Student: The target is a DUF4189 domain-containing protein from Thiothrix: MLRLRTIAWLMSLSWLAMLPVSLAAKPAPAPANLIKVYKYQGSLQCQGGGEPLAKMRRQLIKRGVKVLAGQCGVDGLIYPAVCGAPDGHINIFTIQRQSLVKAQSQGFDLLRNLPDAQVTYCKPAP

The starting nanobody is: EVQLVESGGGVVQPGGSLRLSCAASGSDFIILDAYWYRQAAGIERELIATISNVGTAKYVDSVKGRFTISRDNSENTMYLQMNSLRAEDTGLYYCAAIIRSRGKVGFYWGQGTLVTVSS

The two are predicted to dock like this:
Amino acid sequence: MLRLRTIAWLMSLSWLAMLPVSLAAKPAPAPANLIKVYKYQGSLQCQGGGEPLAKMRRQLIKRGVKVLAGQCGVDGLIYPAVCGAPDGHINIFTIQRQSLVKAQSQGFDLLRNLPDAQVTYCKPAP
Amino acid sequence: EVQLVESGGGVVQPGGSLRLSCAASGSDFIILDAYWYRQAAGIERELIATISNVGTAKYVDSVKGRFTISRDNSENTMYLQMNSLRAEDTGLYYCAAIIRSRGKVGFYWGQGTLVTVSS
Repeated sequence: MLRLRTIAWLMSLSWLAMLPVSLAAKPAPAPANLIKVYKYQGSLQCQGGGEPLAKMRRQLIKRGVKVLAGQCGVDGLIYPAVCGAPDGHINIFTIQRQSLVKAQSQGFDLLRNLPDAQVTYCKPAP
Repeated sequence: EVQLVESGGGVVQPGGSLRLSCAASGSDFIILDAYWYRQAAGIERELIATISNVGTAKYVDSVKGRFTISRDNSENTMYLQMNSLRAEDTGLYYCAAIIRSRGKVGFYWGQGTLVTVSS
């Protein structure tokens, strides 16, 4: 009886280690006093590029915007499969609601205006 | 529904200037990020300039210092000022933009305008 209970506990722990990594997920809604904003990275199909999450975070902080979280994502649009077209990659930041006008002055928009947006892993820096 | 229309292409001598326009037609839309591309004969379409919704411009090295992208959000029009034109600048110039209309976002191409730089 004791050997069967110990085997069951060990098998459950190894199953947690095998969970698949999700590459994309719908963004969680922000709390009522916080909002999510986005800006396009500016990367292109076949060519890459774009501004990384950390650089854009510094852009907001430089303008006096408190940034509580940052995430990479995609806009969820369908683009033509053509080199040089946008790839839909965005940076997503959680900020205070009162900072929206400052963020918009820096080219950010409300994430809710991209209803199909998904959170993704960040691409490695080139 | 929303359409991008380029204009201002033509024939110009080397060292000359042209100003391209890209006007969005329709109603109740906002142009987000916007782009100029060019395509020479036998070559893939290449990005040459970008402009963000707040006017932040970026250029590829081959046009930096000679071309200026700009926008007038009140007129829903984007511009490409091309100075010091060279024979290798000959090609079909396309605008493109990410446009939000009535809560939907999409990517749009213009039809292209031909620029010929010849002596």

Tutor: Binding has not been measured, so every structure and outcome here is a computed prediction.

Student: Numbering each chain sequentially, what about serine in place of the binder's Asp33 and alanine in place of its Val105?

Tutor: Asp33 grazes target Tyr40, and Val105 rests against target Leu77 and Leu114. The pair is predicted to be deleterious, so the parent sequence stays. No reliable binding pose emerges. Alanine may be too small to reach both leucines, but either change could be responsible.

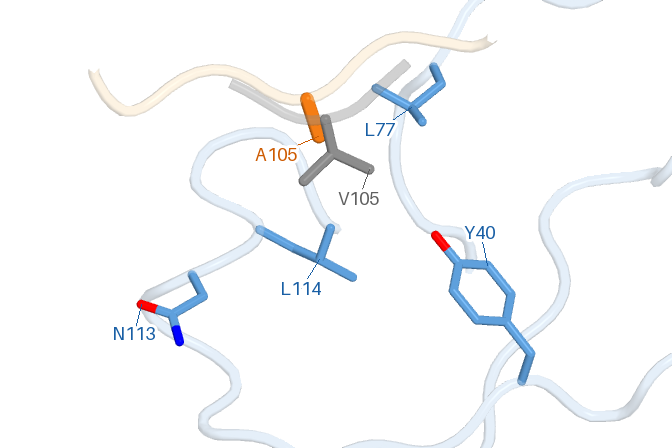
Alanine (orange) in place of Val105 (gray), with target Tyr40, Leu77 and Leu114 in blue. Throughout, dashed lines are the polar contacts of just the one model drawn; some don't hold up in repeat predictions, and the text doesn't count them.

Student: And tryptophan in place of Val105, alone?

Tutor: Replacing the valine against those leucines, it makes predicted affinity decrease sharply. The binder cannot be placed with confidence, probably because the large ring does not fit.

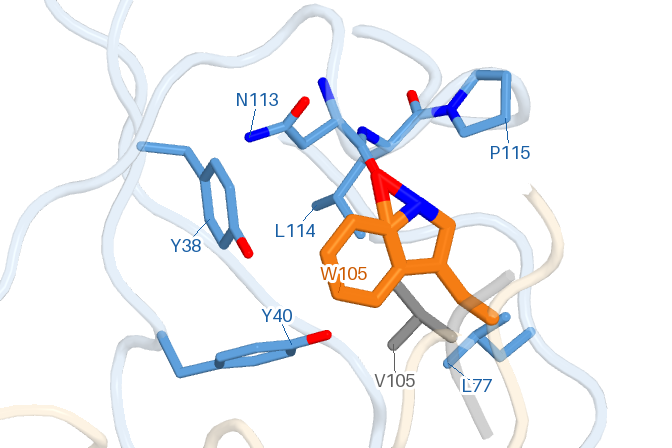
Tryptophan in place of Val105, near target Leu77 and Leu114.

Student: What does aspartate in place of Ser52 do?

Tutor: Ser52, in CDR2, has no lasting target contact. This variant is predicted to bind more tightly and becomes the parent sequence. Asp52 forms a salt bridge with target Lys39, and binder Asn53 gains a hydrogen bond to the backbone of target Gly107. Pairing opposite charges likely explains the gain.

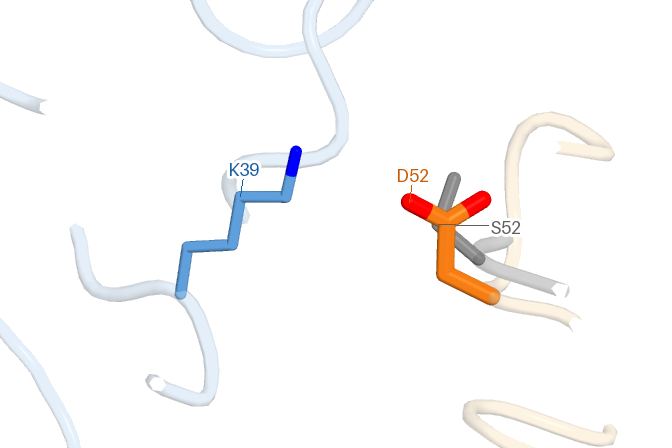
Aspartate in place of Ser52, with target Lys39.

Student: How about methionine in place of Ile98?

Tutor: Ile98, in CDR3, lies against target Tyr40, Tyr79 and Pro86. The variant underperforms in silico and is dropped. Methionine keeps only Tyr79, suggesting that branched isoleucine fills this space better than a flexible chain.

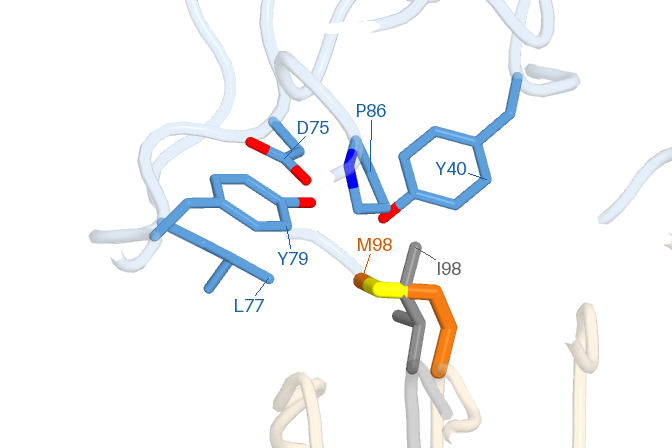
Methionine in place of Ile98, near target Tyr40, Tyr79 and Pro86.

Student: Glutamine in place of Asn53, with tryptophan in place of Ile98?

Tutor: Asn53 hydrogen-bonds to target Gly107, while Ile98 meets those same rings. The combination is predicted to be strongly deleterious and is not kept. Its pose is uncertain. Tryptophan may crowd the rings, and the longer glutamine may misplace the bond.

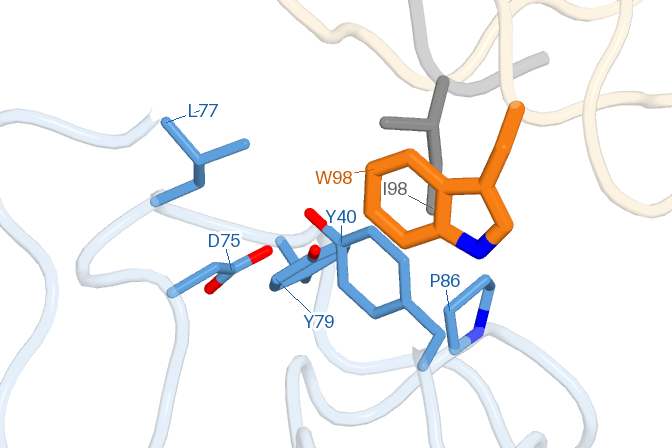
Tryptophan in place of Ile98, near target Tyr40, Tyr79 and Pro86.

Student: What of tyrosine in place of Leu32 and valine in place of Phe107?

Tutor: Leu32, in CDR1, brushes target Tyr38 and Tyr40. Phe107, in CDR3, covers target Tyr79, Pro80 and Pro86. Predicted affinity decreases greatly, so neither change stays. No dependable complex emerges. Aromatic rings pack well against prolines, so losing phenylalanine is a plausible cause, though it is not isolated.

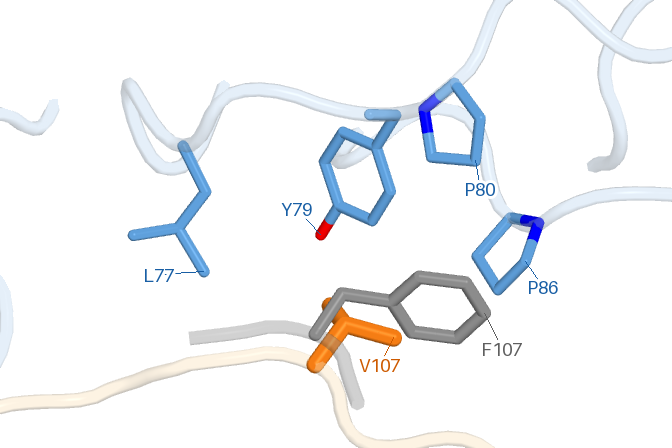
Valine in place of Phe107, near target Tyr79, Pro80 and Pro86.

Student: And serine in place of both Gly103 and Gly106?

Tutor: In CDR3, Gly103 skims target Asn113 and Pro115, and Gly106 skims target Leu77. The pair is predicted to be neutral, and the parent sequence stands. The serines only graze Pro115 and Leu77, so their hydroxyls apparently add little.

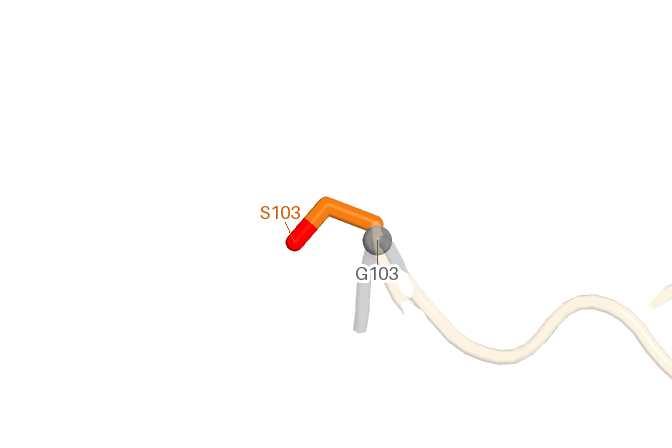
Serine in place of Gly103, with no target residue close enough to show.

Student: Tryptophan in place of Asp52, plus phenylalanine in place of Val105?

Tutor: Asp52 pairs with target Lys39, and Val105 meets the target leucines. This variant is predicted to bind far more weakly and is set aside. Its placement is unreliable, and the lost charge, the added bulk or both may be to blame.

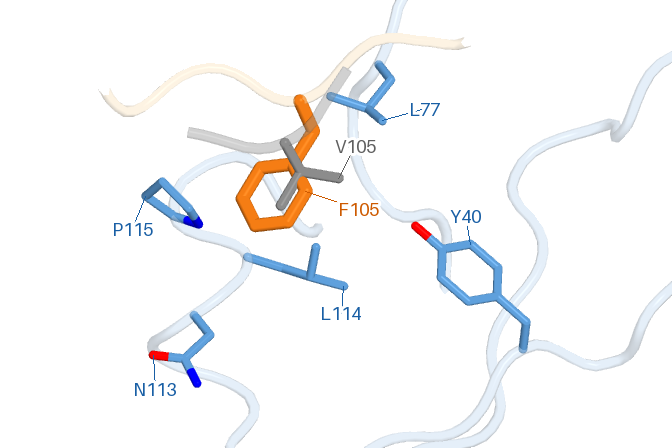
Phenylalanine in place of Val105, near target Leu77 and Leu114.

Student: What happens with asparagine in place of Leu32 and serine in place of Gly55?

Tutor: Leu32 only brushes target Tyr38 and Tyr40, and Gly55, in CDR2, has no consistent partner. The variant outperforms in silico and is the new parent sequence. Asn32 hydrogen-bonds to Tyr38 and nestles against Tyr40, while Ser55 stays unengaged. An amide suits a partly polar tyrosine surface, making Asn32 the likelier contributor.

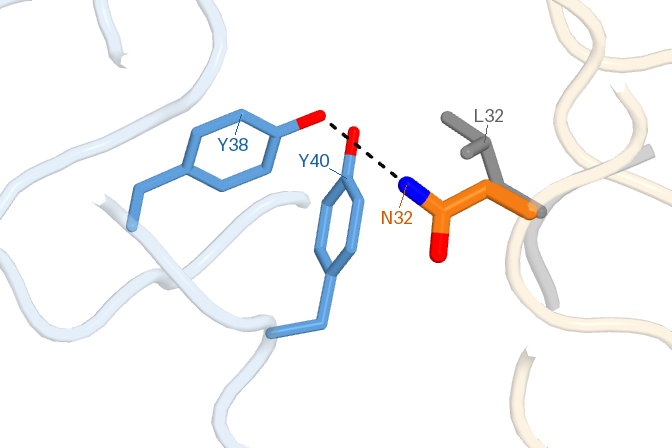
Asparagine in place of Leu32, with target Tyr38 and Tyr40.

Student: What about tryptophan in place of Ile98 by itself?

Tutor: Ile98 now leans on target Tyr40. Predicted affinity decreases steeply, so isoleucine stays. Again there is no trustworthy pose, and this time tryptophan alone is responsible, presumably through crowding.

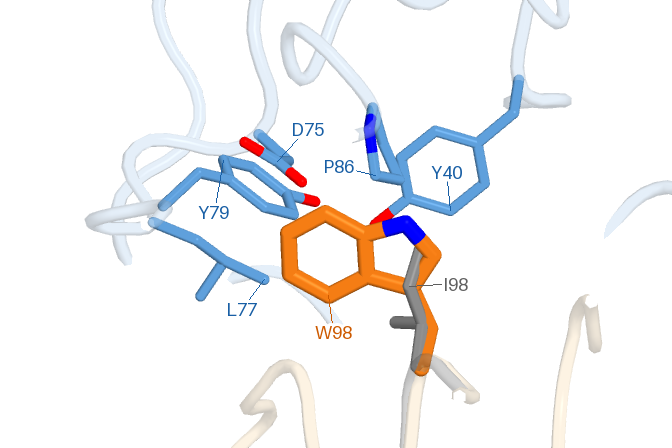
Tryptophan in place of Ile98, laid onto the parent sequence's pose near target Tyr40, Tyr79 and Pro86.

Student: And leucine in place of Val105?

Tutor: Val105 still sits against target Leu77 and Leu114. The change is predicted to be strongly deleterious and is rejected. Leucine keeps both contacts, but binder Asn32 loses its hydrogen bond to target Tyr38. Perhaps the longer side chain shifts the whole binder.

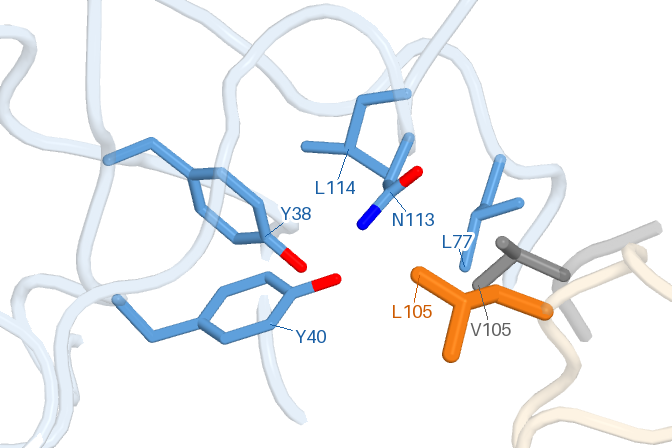
Leucine in place of Val105, with target Tyr38, Leu77 and Leu114.

Student: Leucine in place of Asn32, with threonine in place of Val54?

Tutor: Asn32 engages target Tyr38 and Tyr40, while Val54, in CDR2, touches target Gln106 and Gly107. The variant is predicted to bind more weakly and is dropped. Leu32 merely grazes the tyrosines and Thr54 keeps only Gln106, although binder Ile98 gains target Pro86. The lost hydrogen bond and packing may both matter.

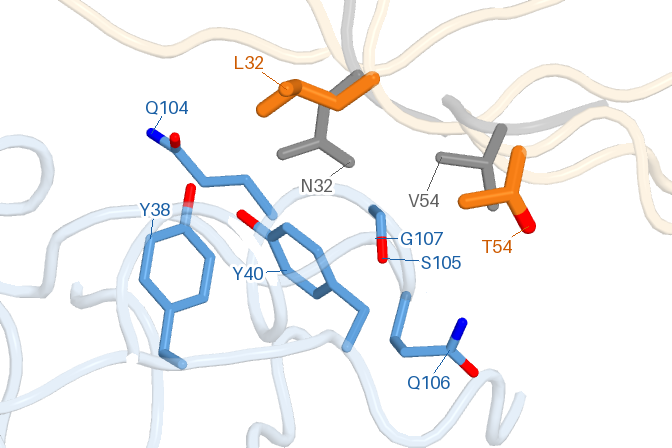
Leucine in place of Asn32 and threonine in place of Val54, with target Tyr38, Tyr40, Gln106 and Gly107.

Student: How do methionine in place of Ile98 and tyrosine in place of Phe107 fare?

Tutor: Ile98 contacts target Tyr40, and Phe107 contacts target Tyr79, Pro80 and Pro86. The pair underperforms badly in silico and is not carried forward. Met98 reaches Tyr40 and Tyr79, and Tyr107 keeps phenylalanine's partners, but binder Val105 loses target Leu77. CDR3 may be displaced, though the contacts hardly explain so large a loss.

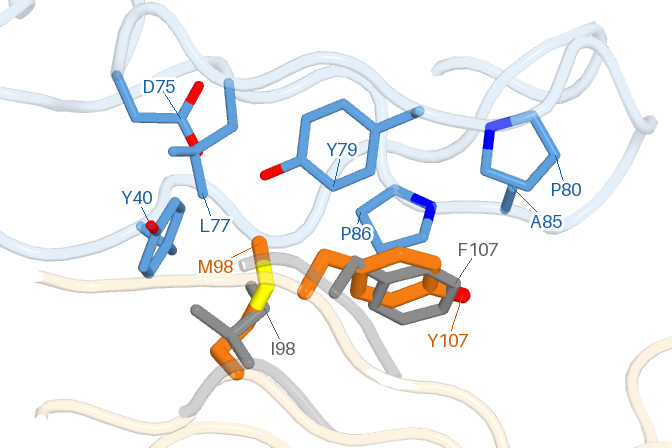
Methionine in place of Ile98 and tyrosine in place of Phe107, with target Tyr40, Tyr79, Pro80 and Pro86.

Student: Alanine in place of Asn32, and threonine in place of Asn53?

Tutor: Asn32 bonds to target Tyr38 and meets Tyr40, while Asn53 rests on target Gly107. Predicted affinity decreases, so both asparagines remain. Ala32 makes no stable contact and Thr53 scarcely reaches Gly107, suggesting that these side chains are too short.

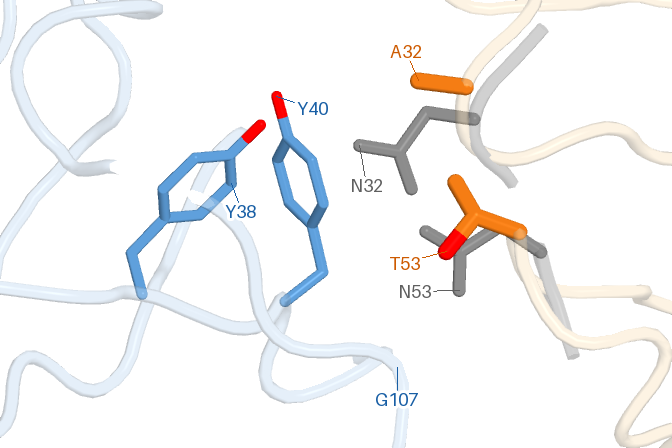
Alanine in place of Asn32 and threonine in place of Asn53, with target Tyr38, Tyr40 and Gly107.

Student: What about valine in place of both Tyr35 and Gly103?

Tutor: Tyr35, in CDR1, lies on target Pro86, and Gly103 skims target Pro115. This variant is predicted to bind much more weakly and is discarded. Neither valine holds a contact. The binder also loses Asn32's bond to target Tyr38, Val54's contact with target Gly107 and Arg100's with target Asn113. Removing the ring may unseat the wider interface, though Val103 could contribute.

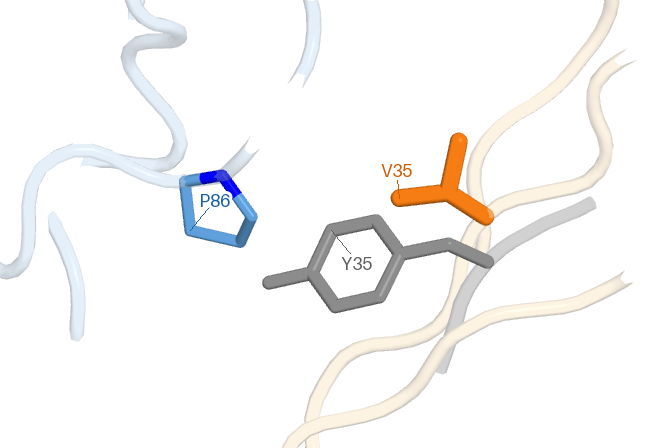
Valine in place of Tyr35, with target Pro86.

Student: Asparagine in place of Asp33, with glutamate in place of Lys58?

Tutor: Asp33, in CDR1, now presses on target Tyr40, and Lys58, in CDR2, brushes target Glu51. Predicted affinity is essentially unchanged, and the parent sequence stays. Asn33 touches Tyr40 lightly and Glu58 has no regular partner, so neither original charge seems essential.

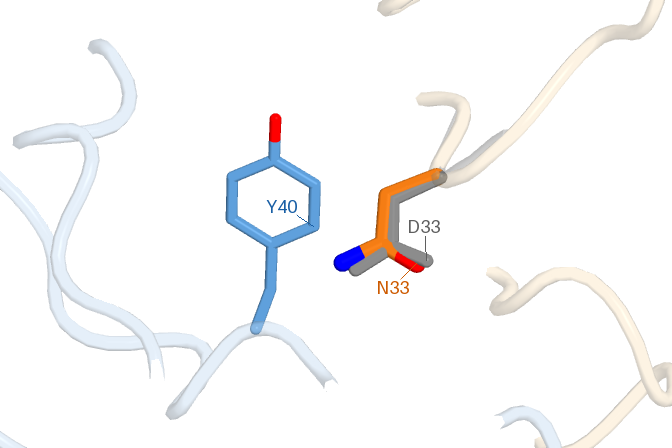
Asparagine in place of Asp33, with target Tyr40.

Student: And leucine in place of Phe29, with histidine in place of Gly106?

Tutor: Phe29, in CDR1, has no persistent target contact, and Gly106 skims target Leu77. The pair is predicted to be beneficial and joins the parent sequence. Leu29 remains unengaged and His106 only skims Leu77, so the contacts do not explain the gain.

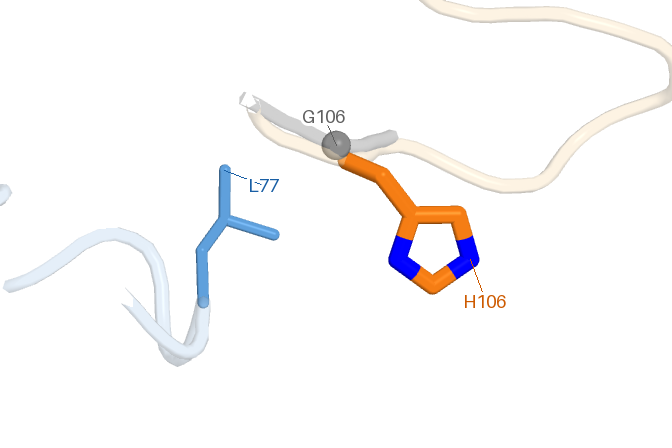
Histidine in place of Gly106, with target Leu77.

Student: Which variant ranks highest overall?

Tutor: That one, carrying Leu29, Asn32, Asp52, Ser55 and His106. Its interface is confidently modelled, and it is predicted to bind far more tightly than the starting nanobody: EVQLVESGGGVVQPGGSLRLSCAASGSDLIINDAYWYRQAAGIERELIATIDNVSTAKYVDSVKGRFTISRDNSENTMYLQMNSLRAEDTGLYYCAAIIRSRGKVHFYWGQGTLVTVSS

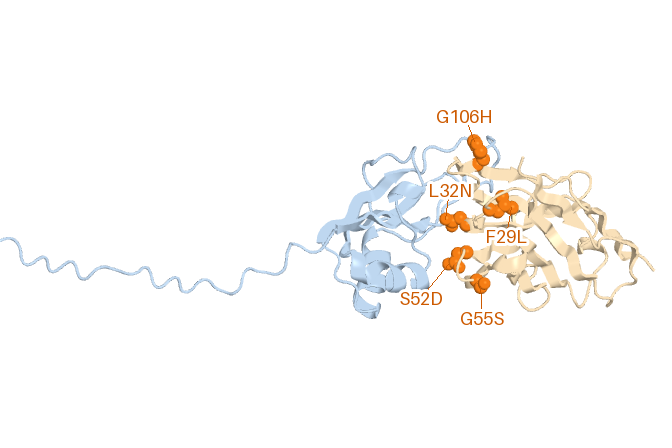
The final complex, with the target pale blue, the binder pale orange and side chains that differ from the start as orange spheres.

Student: So what does this target want from a binder?

Tutor: The predictions favor a negative charge at binder position 52, facing target Lys39, and probably a small amide at 32, beside target Tyr38 and Tyr40. They favor compact, branched hydrophobic residues in CDR3: Ile98 against target Tyr40 and Tyr79, and Val105 against target Leu77 and Leu114.

On the weaker evidence of paired changes, they favor keeping the rings of binder Tyr35 and Phe107 on the target's proline-rich loop, and binder Asn53 and Val54 beside target Gly107. The framework also takes part, with Tyr37 bonding to the backbone of target Gly84, Leu47 meeting target Leu44 and Trp109 meeting target Pro80.

They argue against methionine or tryptophan at 98 and against enlarging Val105, where even leucine carries a large predicted cost.